# Nanobody design review: an Xre/MbcA/ParS-like antitoxin

The target was an antitoxin Xre/MbcA/ParS-like toxin-binding domain-containing protein from Rhodanobacteraceae.

Target sequence: MDLADNPHVKGVVQAVEAISGDRDKAVAWLQEPIATFGGKTALELVAECRTDDLLGYIQSFESGYVG

Starting nanobody, numbered sequentially: EVQLVESGGGVVQPGGSLRLSCAASGFTFSKHILYWYRQAAGIERELIASILDTGVTFYVDSVKGRFTISRDNSENTMYLQMNSLRAEDTGLYYCARFNKGRSLFASPSDADFDYWGQGTLVTVSS

Backbone model:
Amino acid sequence: MDLADNPHVKGVVQAVEAISGDRDKAVAWLQEPIATFGGKTALELVAECRTDDLLGYIQSFESGYVG
Amino acid sequence: EVQLVESGGGVVQPGGSLRLSCAASGFTFSKHILYWYRQAAGIERELIASILDTGVTFYVDSVKGRFTISRDNSENTMYLQMNSLRAEDTGLYYCARFNKGRSLFASPSDADFDYWGQGTLVTVSS
């Protein structure tokens, strides 16, 4: 559970869970490459101190789910 | 109909500058994430820079400090200012639009970008 205990990672998981309603998927998403950031993952962006930029990206999705 | 039209490409000497434009129509420009990609001969397209609807930017390491992505939402236009150009910057430069219909959790796929421009050619040679 080390990743879930990192406050920056926890904040990202909470943001993704808020728009998706699915914590397990939010945690799994942390390791997916993100094209907008050149294939970097959420975990890599946090490690680069870009958590606020990542949260802005997450907020660009409309509420909840895409059909 | 959604359109993305690149312009501003040309031939320039090493160390020179160019400014590319991506004129957009047919959608709410201010609400979309936009991208510049380039493609050199024999190589897959590579991301150069992205700009979120919030104004947040990302650059790949090879162009950071030399290229600047920007947007003018009142003109529905994205720009790429390219300074200190090098021979390896030669290629076809495309703008692209993020597919907002894509789920955050969707598997990586070709559907990450739903519209592309036709490209504008940049040649850096002496």
């Amino acid at each position: 559970m080390d990743l879930a205990d990192n406050p920056h990672v926890k904040g990202v998981v909470q943001a993704v869970e808020a728009i998706s309603g699915d914590r397990d998927k939010a945690v799994a998403w942390l390791q997916e490459p993100i094209a907008t950031f050149g294939g970097k993952t959420a975990l890599e962006l946090v490690a680069e101190c870009r958590t606020d930029d990542l949260l802005g990206y997450i907020q660009s999705f409309e509420s909840g789910y895409v059909g | 109909e959604v359109q993305l039209v690149e312009s501003g490409g040309g031939v320039v000497q090493p160390g020179g500058s160019l400014r590319l434009s991506c004129a957009a129509s047919g959608f709410t420009f201010s609400k979309h994430i936009l991208y510049w990609y380039r493609q050199a001969a024999g190589i897959e397209r590579e991301l150069i820079a992205s700009i979120l609807d919030t104004g947040v930017t990302f650059y790949v390491d090879s162009v950071k400090g030399r290229f600047t992505i920007s947007r003018d939402n009142s003109e529905n236009t994205m720009y790429l200012q390219m300074n200190s150009l090098r021979a390896e910057d030669t290629g076809l430069y495309y703008c692209a639009r993020f597919n907002k219909g894509r789920s955050l959790f969707a598997s990586p796929s070709d559907a990450d970008f739903d519209y592309w421009g036709q490209g504008t050619l940049v040649t850096v040679s002496s």

Every structure and binding outcome here was computed, not measured.

## T54S and F58H

Taken together, T54S and F58H in CDR2 appeared neutral for predicted binding, so the starting design remained the reference. H58 gave up packing against target G38 but hydrogen-bonded to target R50 and the F37 backbone, perhaps an even trade. Position 54 made no consistent contact before or after.

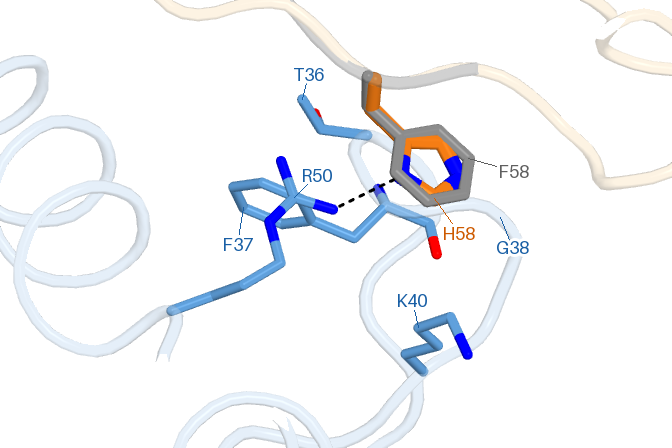
F58H beside target F37, G38, K40 and R50, with the old side chain gray, the new one orange and target residues blue. The close-ups each come from a single predicted structure, whose polar contacts are dashed; some don't hold up in repeat predictions, and the text doesn't count them.

## Y35L

My guess from the modelling was that Y35L in CDR1 left binding unchanged, and it was not kept. Tyrosine had packed against and hydrogen-bonded to target T36. The shorter leucine, lacking a hydroxyl, only grazed it, a loss this design seemed to tolerate.

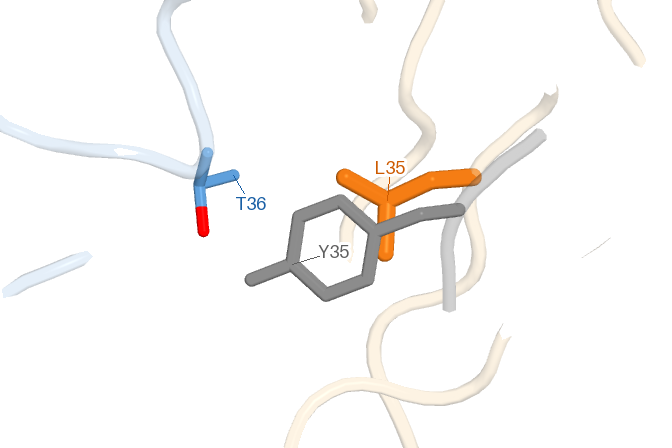
Y35L beside target T36.

## S103W

Predicted affinity following S103W in CDR3 turned out about the same, and serine stayed. Serine had skimmed target F61, whereas the large indole rested against target Y65. Binder L104 lost its backbone hydrogen bond to target W29, possibly offsetting that gain.

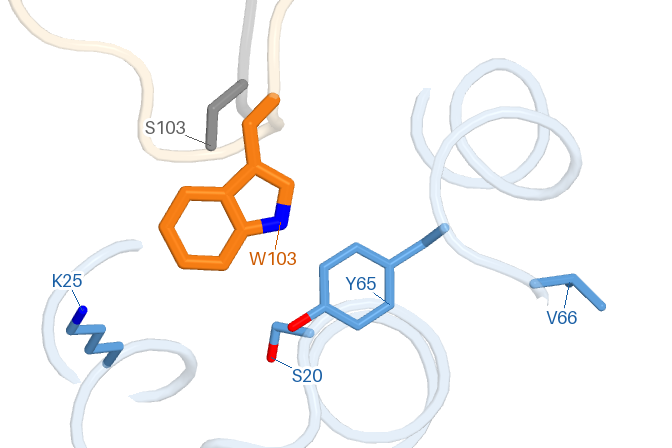
S103W with target S20, K25, Y65 and V66.

## T54N and L104I

As a pair, T54N and L104I appeared to favor predicted binding, and this mutant became the reference. In CDR3, I104 kept leucine's contacts with target V16, I19, W29 and F61 and added I58, suggesting that a β-branched side chain fitted this hydrophobic patch better. N54 only brushed target G56, though its contribution was not separated. Binder I33 and D112 also gained packing against target S60 and A35, respectively.

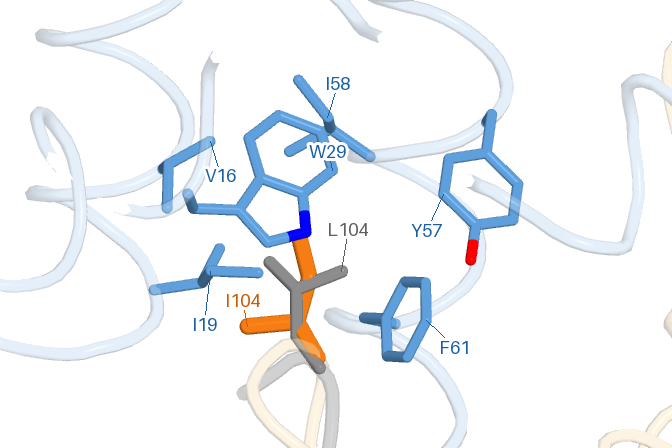
L104I among target V16, I19, W29, I58 and F61.

## D112N

My reading of the prediction was that D112N in CDR3 left binding unchanged, so aspartate stayed. Both side chains lay against target A35, whose methyl group offers a charge no partner.

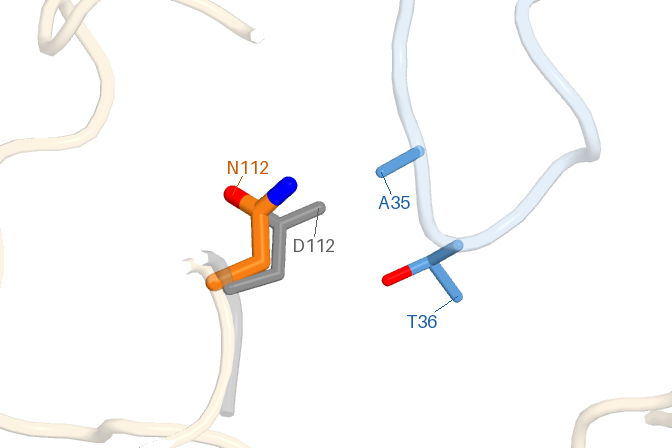
D112N beside target A35 and T36.

## K100N and D112G

Predicted affinity following K100N and D112G turned out far lower, and both were dropped. In the reference, these CDR3 residues had grazed target S60 and packed against target A35, respectively. The mutant could not be placed reliably; glycine may have loosened the loop, but no contacts could confirm this.

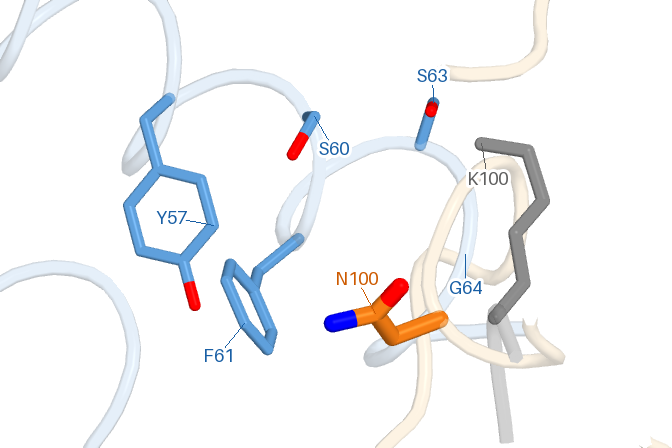
K100N overlaid on the reference pose, near target S60, F61, S63 and G64.

## S50L and V56K

Together, S50L and V56K in CDR2 appeared to disfavor predicted binding strongly, and neither was kept. Binder S50 had hydrogen-bonded to the target T36 backbone, and V56 had rested against target D53. No dependable complex emerged. Leucine cannot make that bond and may have crowded the site, although lysine could also have been responsible.

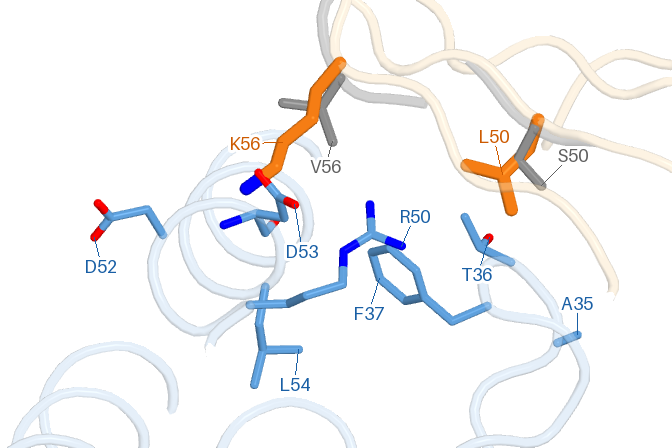
S50L and V56K overlaid on the reference pose, near target T36, F37, R50 and D53.

## K100L

My guess from the model was that K100L left binding unchanged, and lysine stayed. Leucine exchanged a glancing contact with target S60 for packing against target G64, while binder D112 lost target A35. The positive charge seemed dispensable in this design.

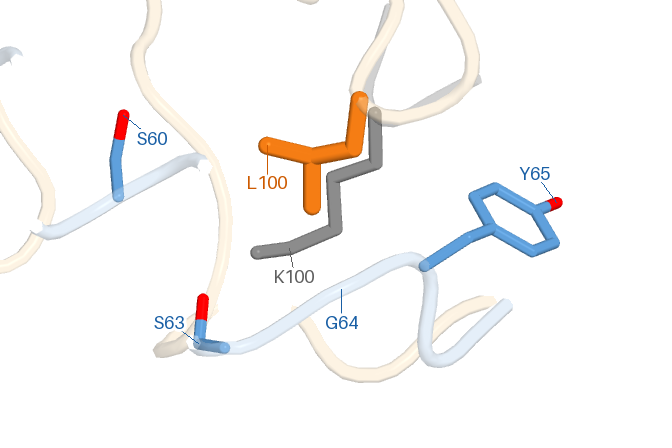
K100L with target S60, S63, G64 and Y65.

## K100Q and F105G

Computed affinity following K100Q and F105G turned out lower, so the reference stood. The F105 ring in CDR3 had covered target V16, S20, K25, A26 and W29; glycine scarcely reached K25 and W29. That lost surface was the likelier cause, since position 100 made only faint contacts either way.

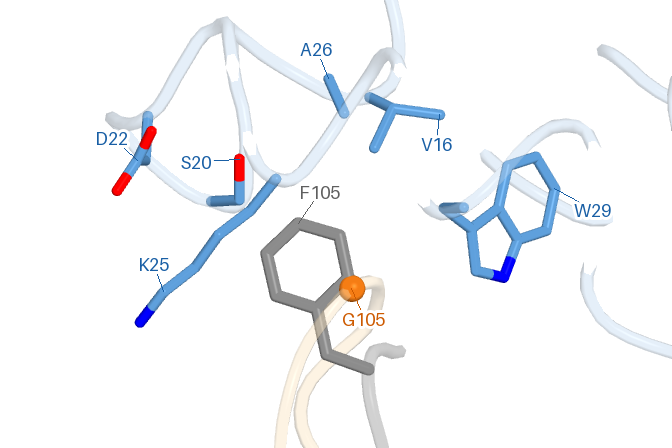
F105G with target V16, S20, K25, A26 and W29.

## F58H and I104L

In combination, F58H and I104L appeared to disfavor predicted binding and were discarded. H58 again traded target G38 for hydrogen bonds. L104 lost target I19, I58 and the backbone hydrogen bond to W29. Because histidine had been tolerated earlier, leucine was the stronger suspect.

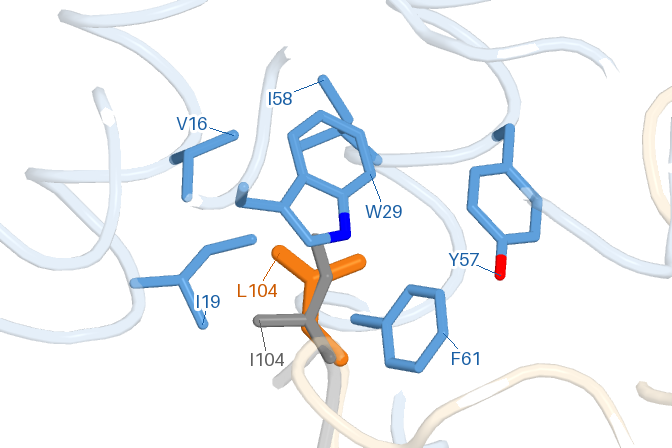
I104L among target V16, I19, W29, I58 and F61.

## F58D and F113Y

My reading was that F58D and F113Y strengthened predicted binding, and this mutant became the reference. D58 kept target F37, gave up G38 and K40, and formed a salt bridge with target R50, which lost its hydrogen bond to the binder T57 backbone. Charge pairing plausibly drove the gain, since CDR3 position 113 made no lasting contact either way, but the changes were not tested separately.

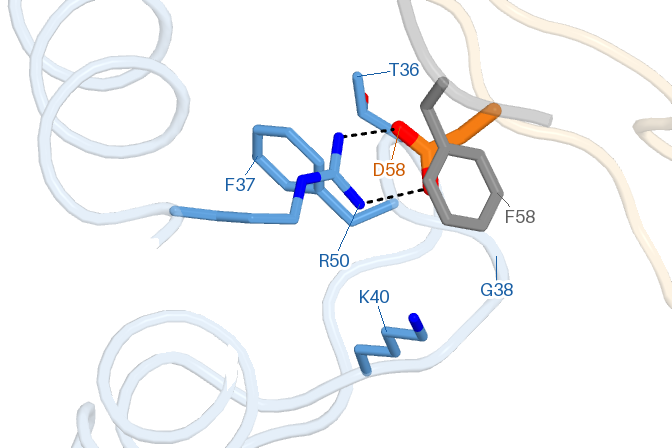
F58D beside target F37, G38, K40 and R50.

## I33N and S103G

Predicted affinity following I33N and S103G turned out much lower, and neither was retained. In CDR1, I33 had packed against target Y57 and S60; asparagine offered only a hydrogen bond to S60, and binder F98 lost its packing against both. A polar bond seemed a poor substitute for hydrophobic cover. G103 still skimmed target F61, though it may have added flexibility.

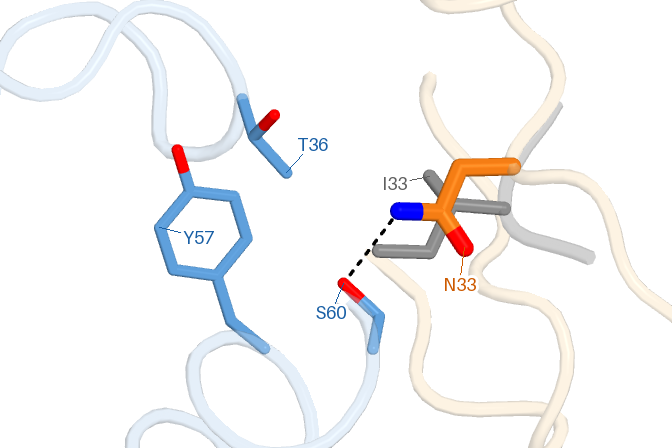
I33N with target T36, Y57 and S60.

## D58H and I104L

Taken together, D58H and I104L appeared to disfavor modelled binding sharply, leaving the reference in place. Histidine replaced the salt bridge to target R50 with a hydrogen bond, while leucine lost target I19 and I58 and picked up Y57. New contacts, including histidine's with target K40 and the F37 backbone, apparently could not compensate.

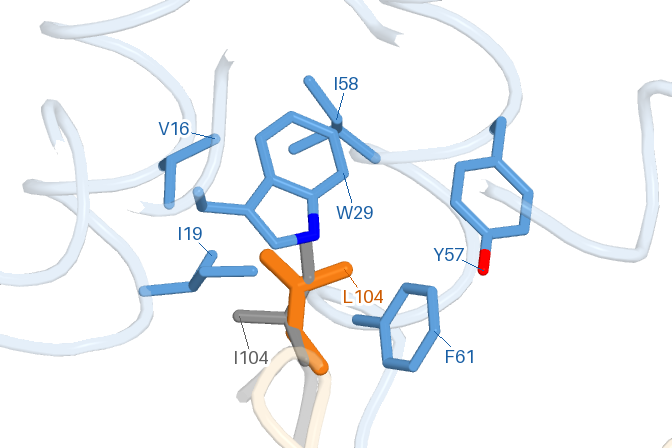
I104L with target I19, W29, Y57, I58 and F61.

## A111P

My guess from the prediction was that A111P in CDR3 strengthened binding, and it joined the reference. Neither alanine nor proline touched the target consistently, so contacts did not explain the gain. Proline restricts the backbone and may have steadied the loop.

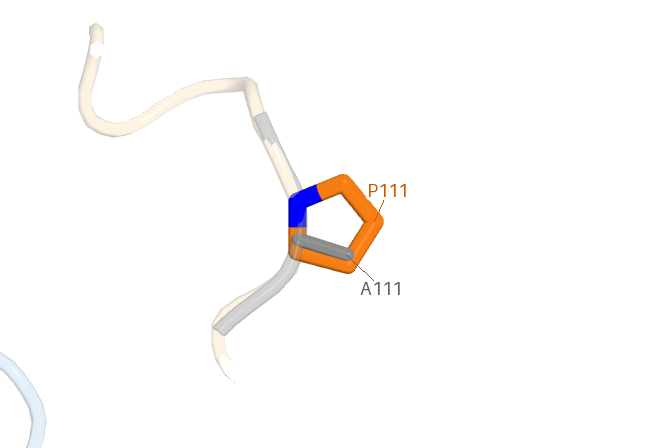
A111P, with no target residue close enough to be drawn.

## S50K and G101E

Expected affinity following S50K and G101E turned out far lower, and both were dropped. Binder S50 had fitted against target T36, and G101 in CDR3 had brushed target E62. The mutant had no trustworthy placement. Lysine may have been too bulky, or glutamate may have been repelled by E62.

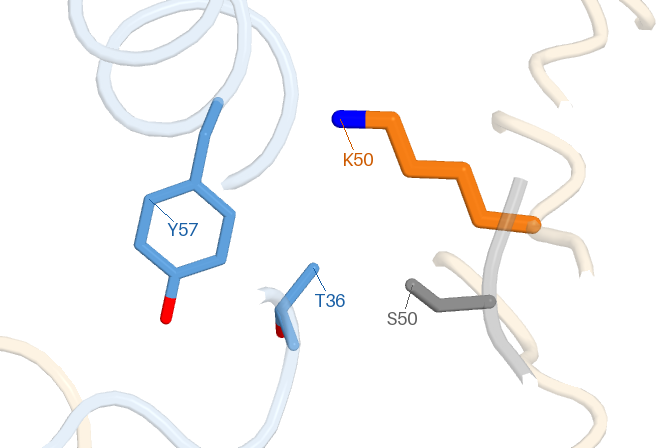
S50K overlaid on the reference pose, near target T36 and Y57.

## F98L

Taken on its own, F98L in CDR3 appeared to disfavor predicted binding strongly, so phenylalanine stayed. Its ring had pressed against target S60 and F61, whereas leucine only grazed target Y57 and F61. Binder K100 also lost the hydrogen bonds it had by then formed with the target backbone at S60 and E62, suggesting that the ring helped position the loop.

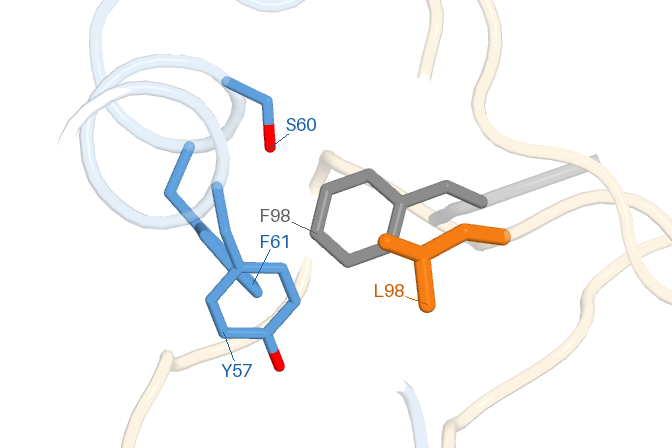
F98L beside target Y57, S60 and F61.

## Y35L, revisited

My reading was that Y35L weakened predicted binding this time, and tyrosine stayed. Leucine lost the hydrogen bond and packing with target T36, and binder F98 and K100 both lost their hold on target S60. Those S60 contacts were absent from the starting design, which might explain why the same change had been neutral there.

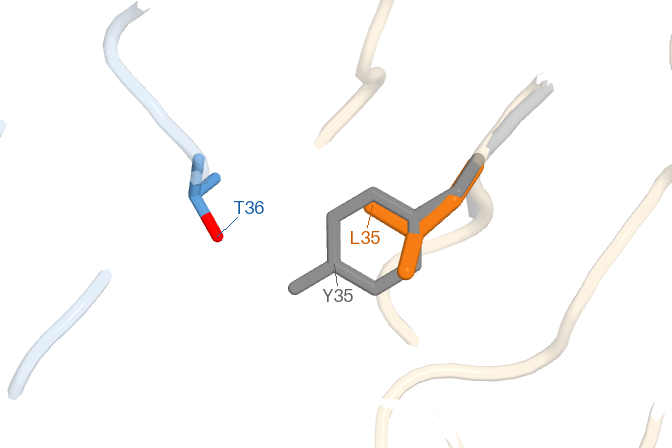
Y35L next to target T36.

## R102I

Predicted affinity following R102I in CDR3 turned out lower, so arginine remained. Isoleucine packed against target F61, which arginine had hardly reached, but binder K100 lost its hydrogen bond to the target S60 backbone. The added hydrophobic contact may have come at the expense of loop geometry.

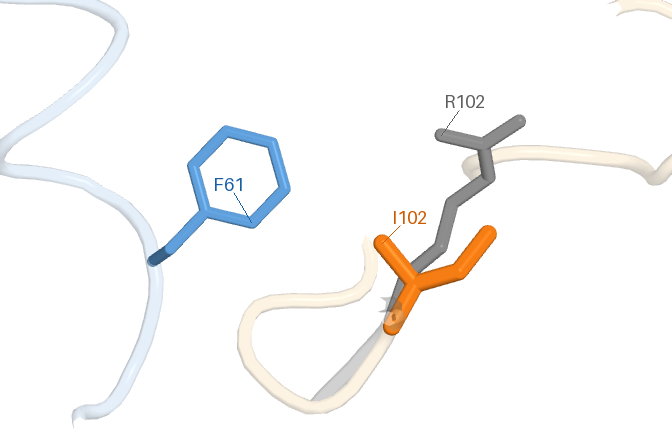
R102I beside target F61.

## G101Q and I104L

As a pair, G101Q and I104L appeared to disfavor computed binding greatly, and neither was adopted. Q101 lost glycine's slight contact with target E62, L104 again missed target I19 and I58, and binder I33 and K100 lost their interactions with target S60. Poorer packing and the loss of glycine's backbone freedom could both have contributed.

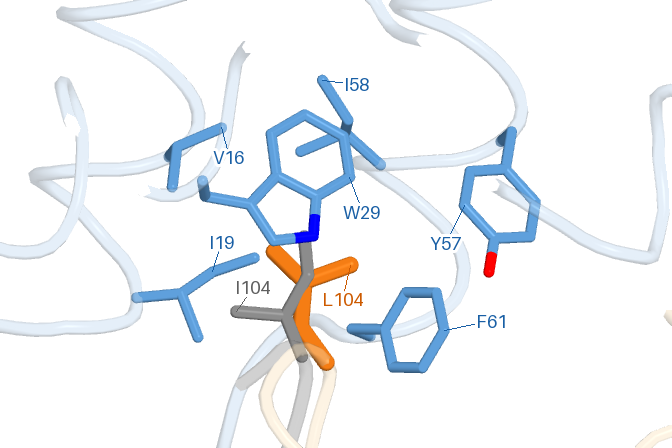
I104L with target V16, I19, W29, I58 and F61.

## The resulting design

The best design carried T54N, F58D, L104I, A111P and F113Y. It had a confidently modelled interface and was predicted to bind far better than the start.

Final sequence: EVQLVESGGGVVQPGGSLRLSCAASGFTFSKHILYWYRQAAGIERELIASILDNGVTDYVDSVKGRFTISRDNSENTMYLQMNSLRAEDTGLYYCARFNKGRSIFASPSDPDYDYWGQGTLVTVSS

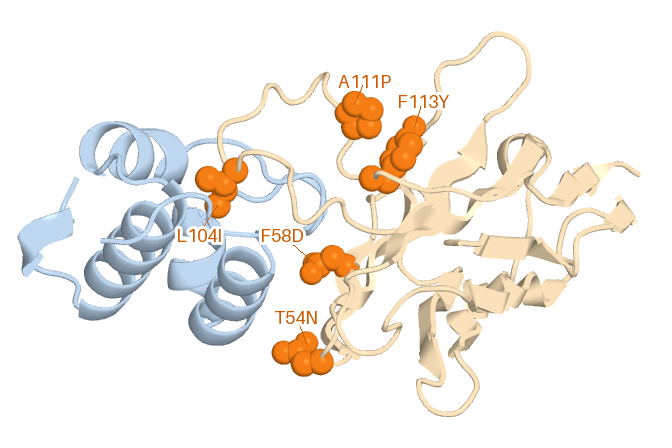
The final complex, with the target pale blue, the binder pale orange and side chains that differ from the start as orange spheres.

## What the predictions favored

The predictions favored closely fitted hydrophobic side chains in CDR3: isoleucine at 104, reaching target I19 and I58, and phenylalanine at 105, against target V16 and W29. Every return to leucine at 104 fared worse, though always alongside another change. Around target Y57, S60 and F61, they favored a hydrophobic binder residue at 33 and an aromatic ring at 98.

The preferred polar contacts were binder Y35 and a small S50 hydrogen-bonding to target T36, and an acidic residue at binder position 58 facing target R50. Proline at 111 helped without steady contact.

The predictions argued against shrinking binder F98 or disturbing the hydrogen bonds from K100 to the target backbone. Less certainly, because these changes came in pairs, they also argued against bulk at binder position 50, polarity at 33, glycine at 105 or 112, and replacing G101.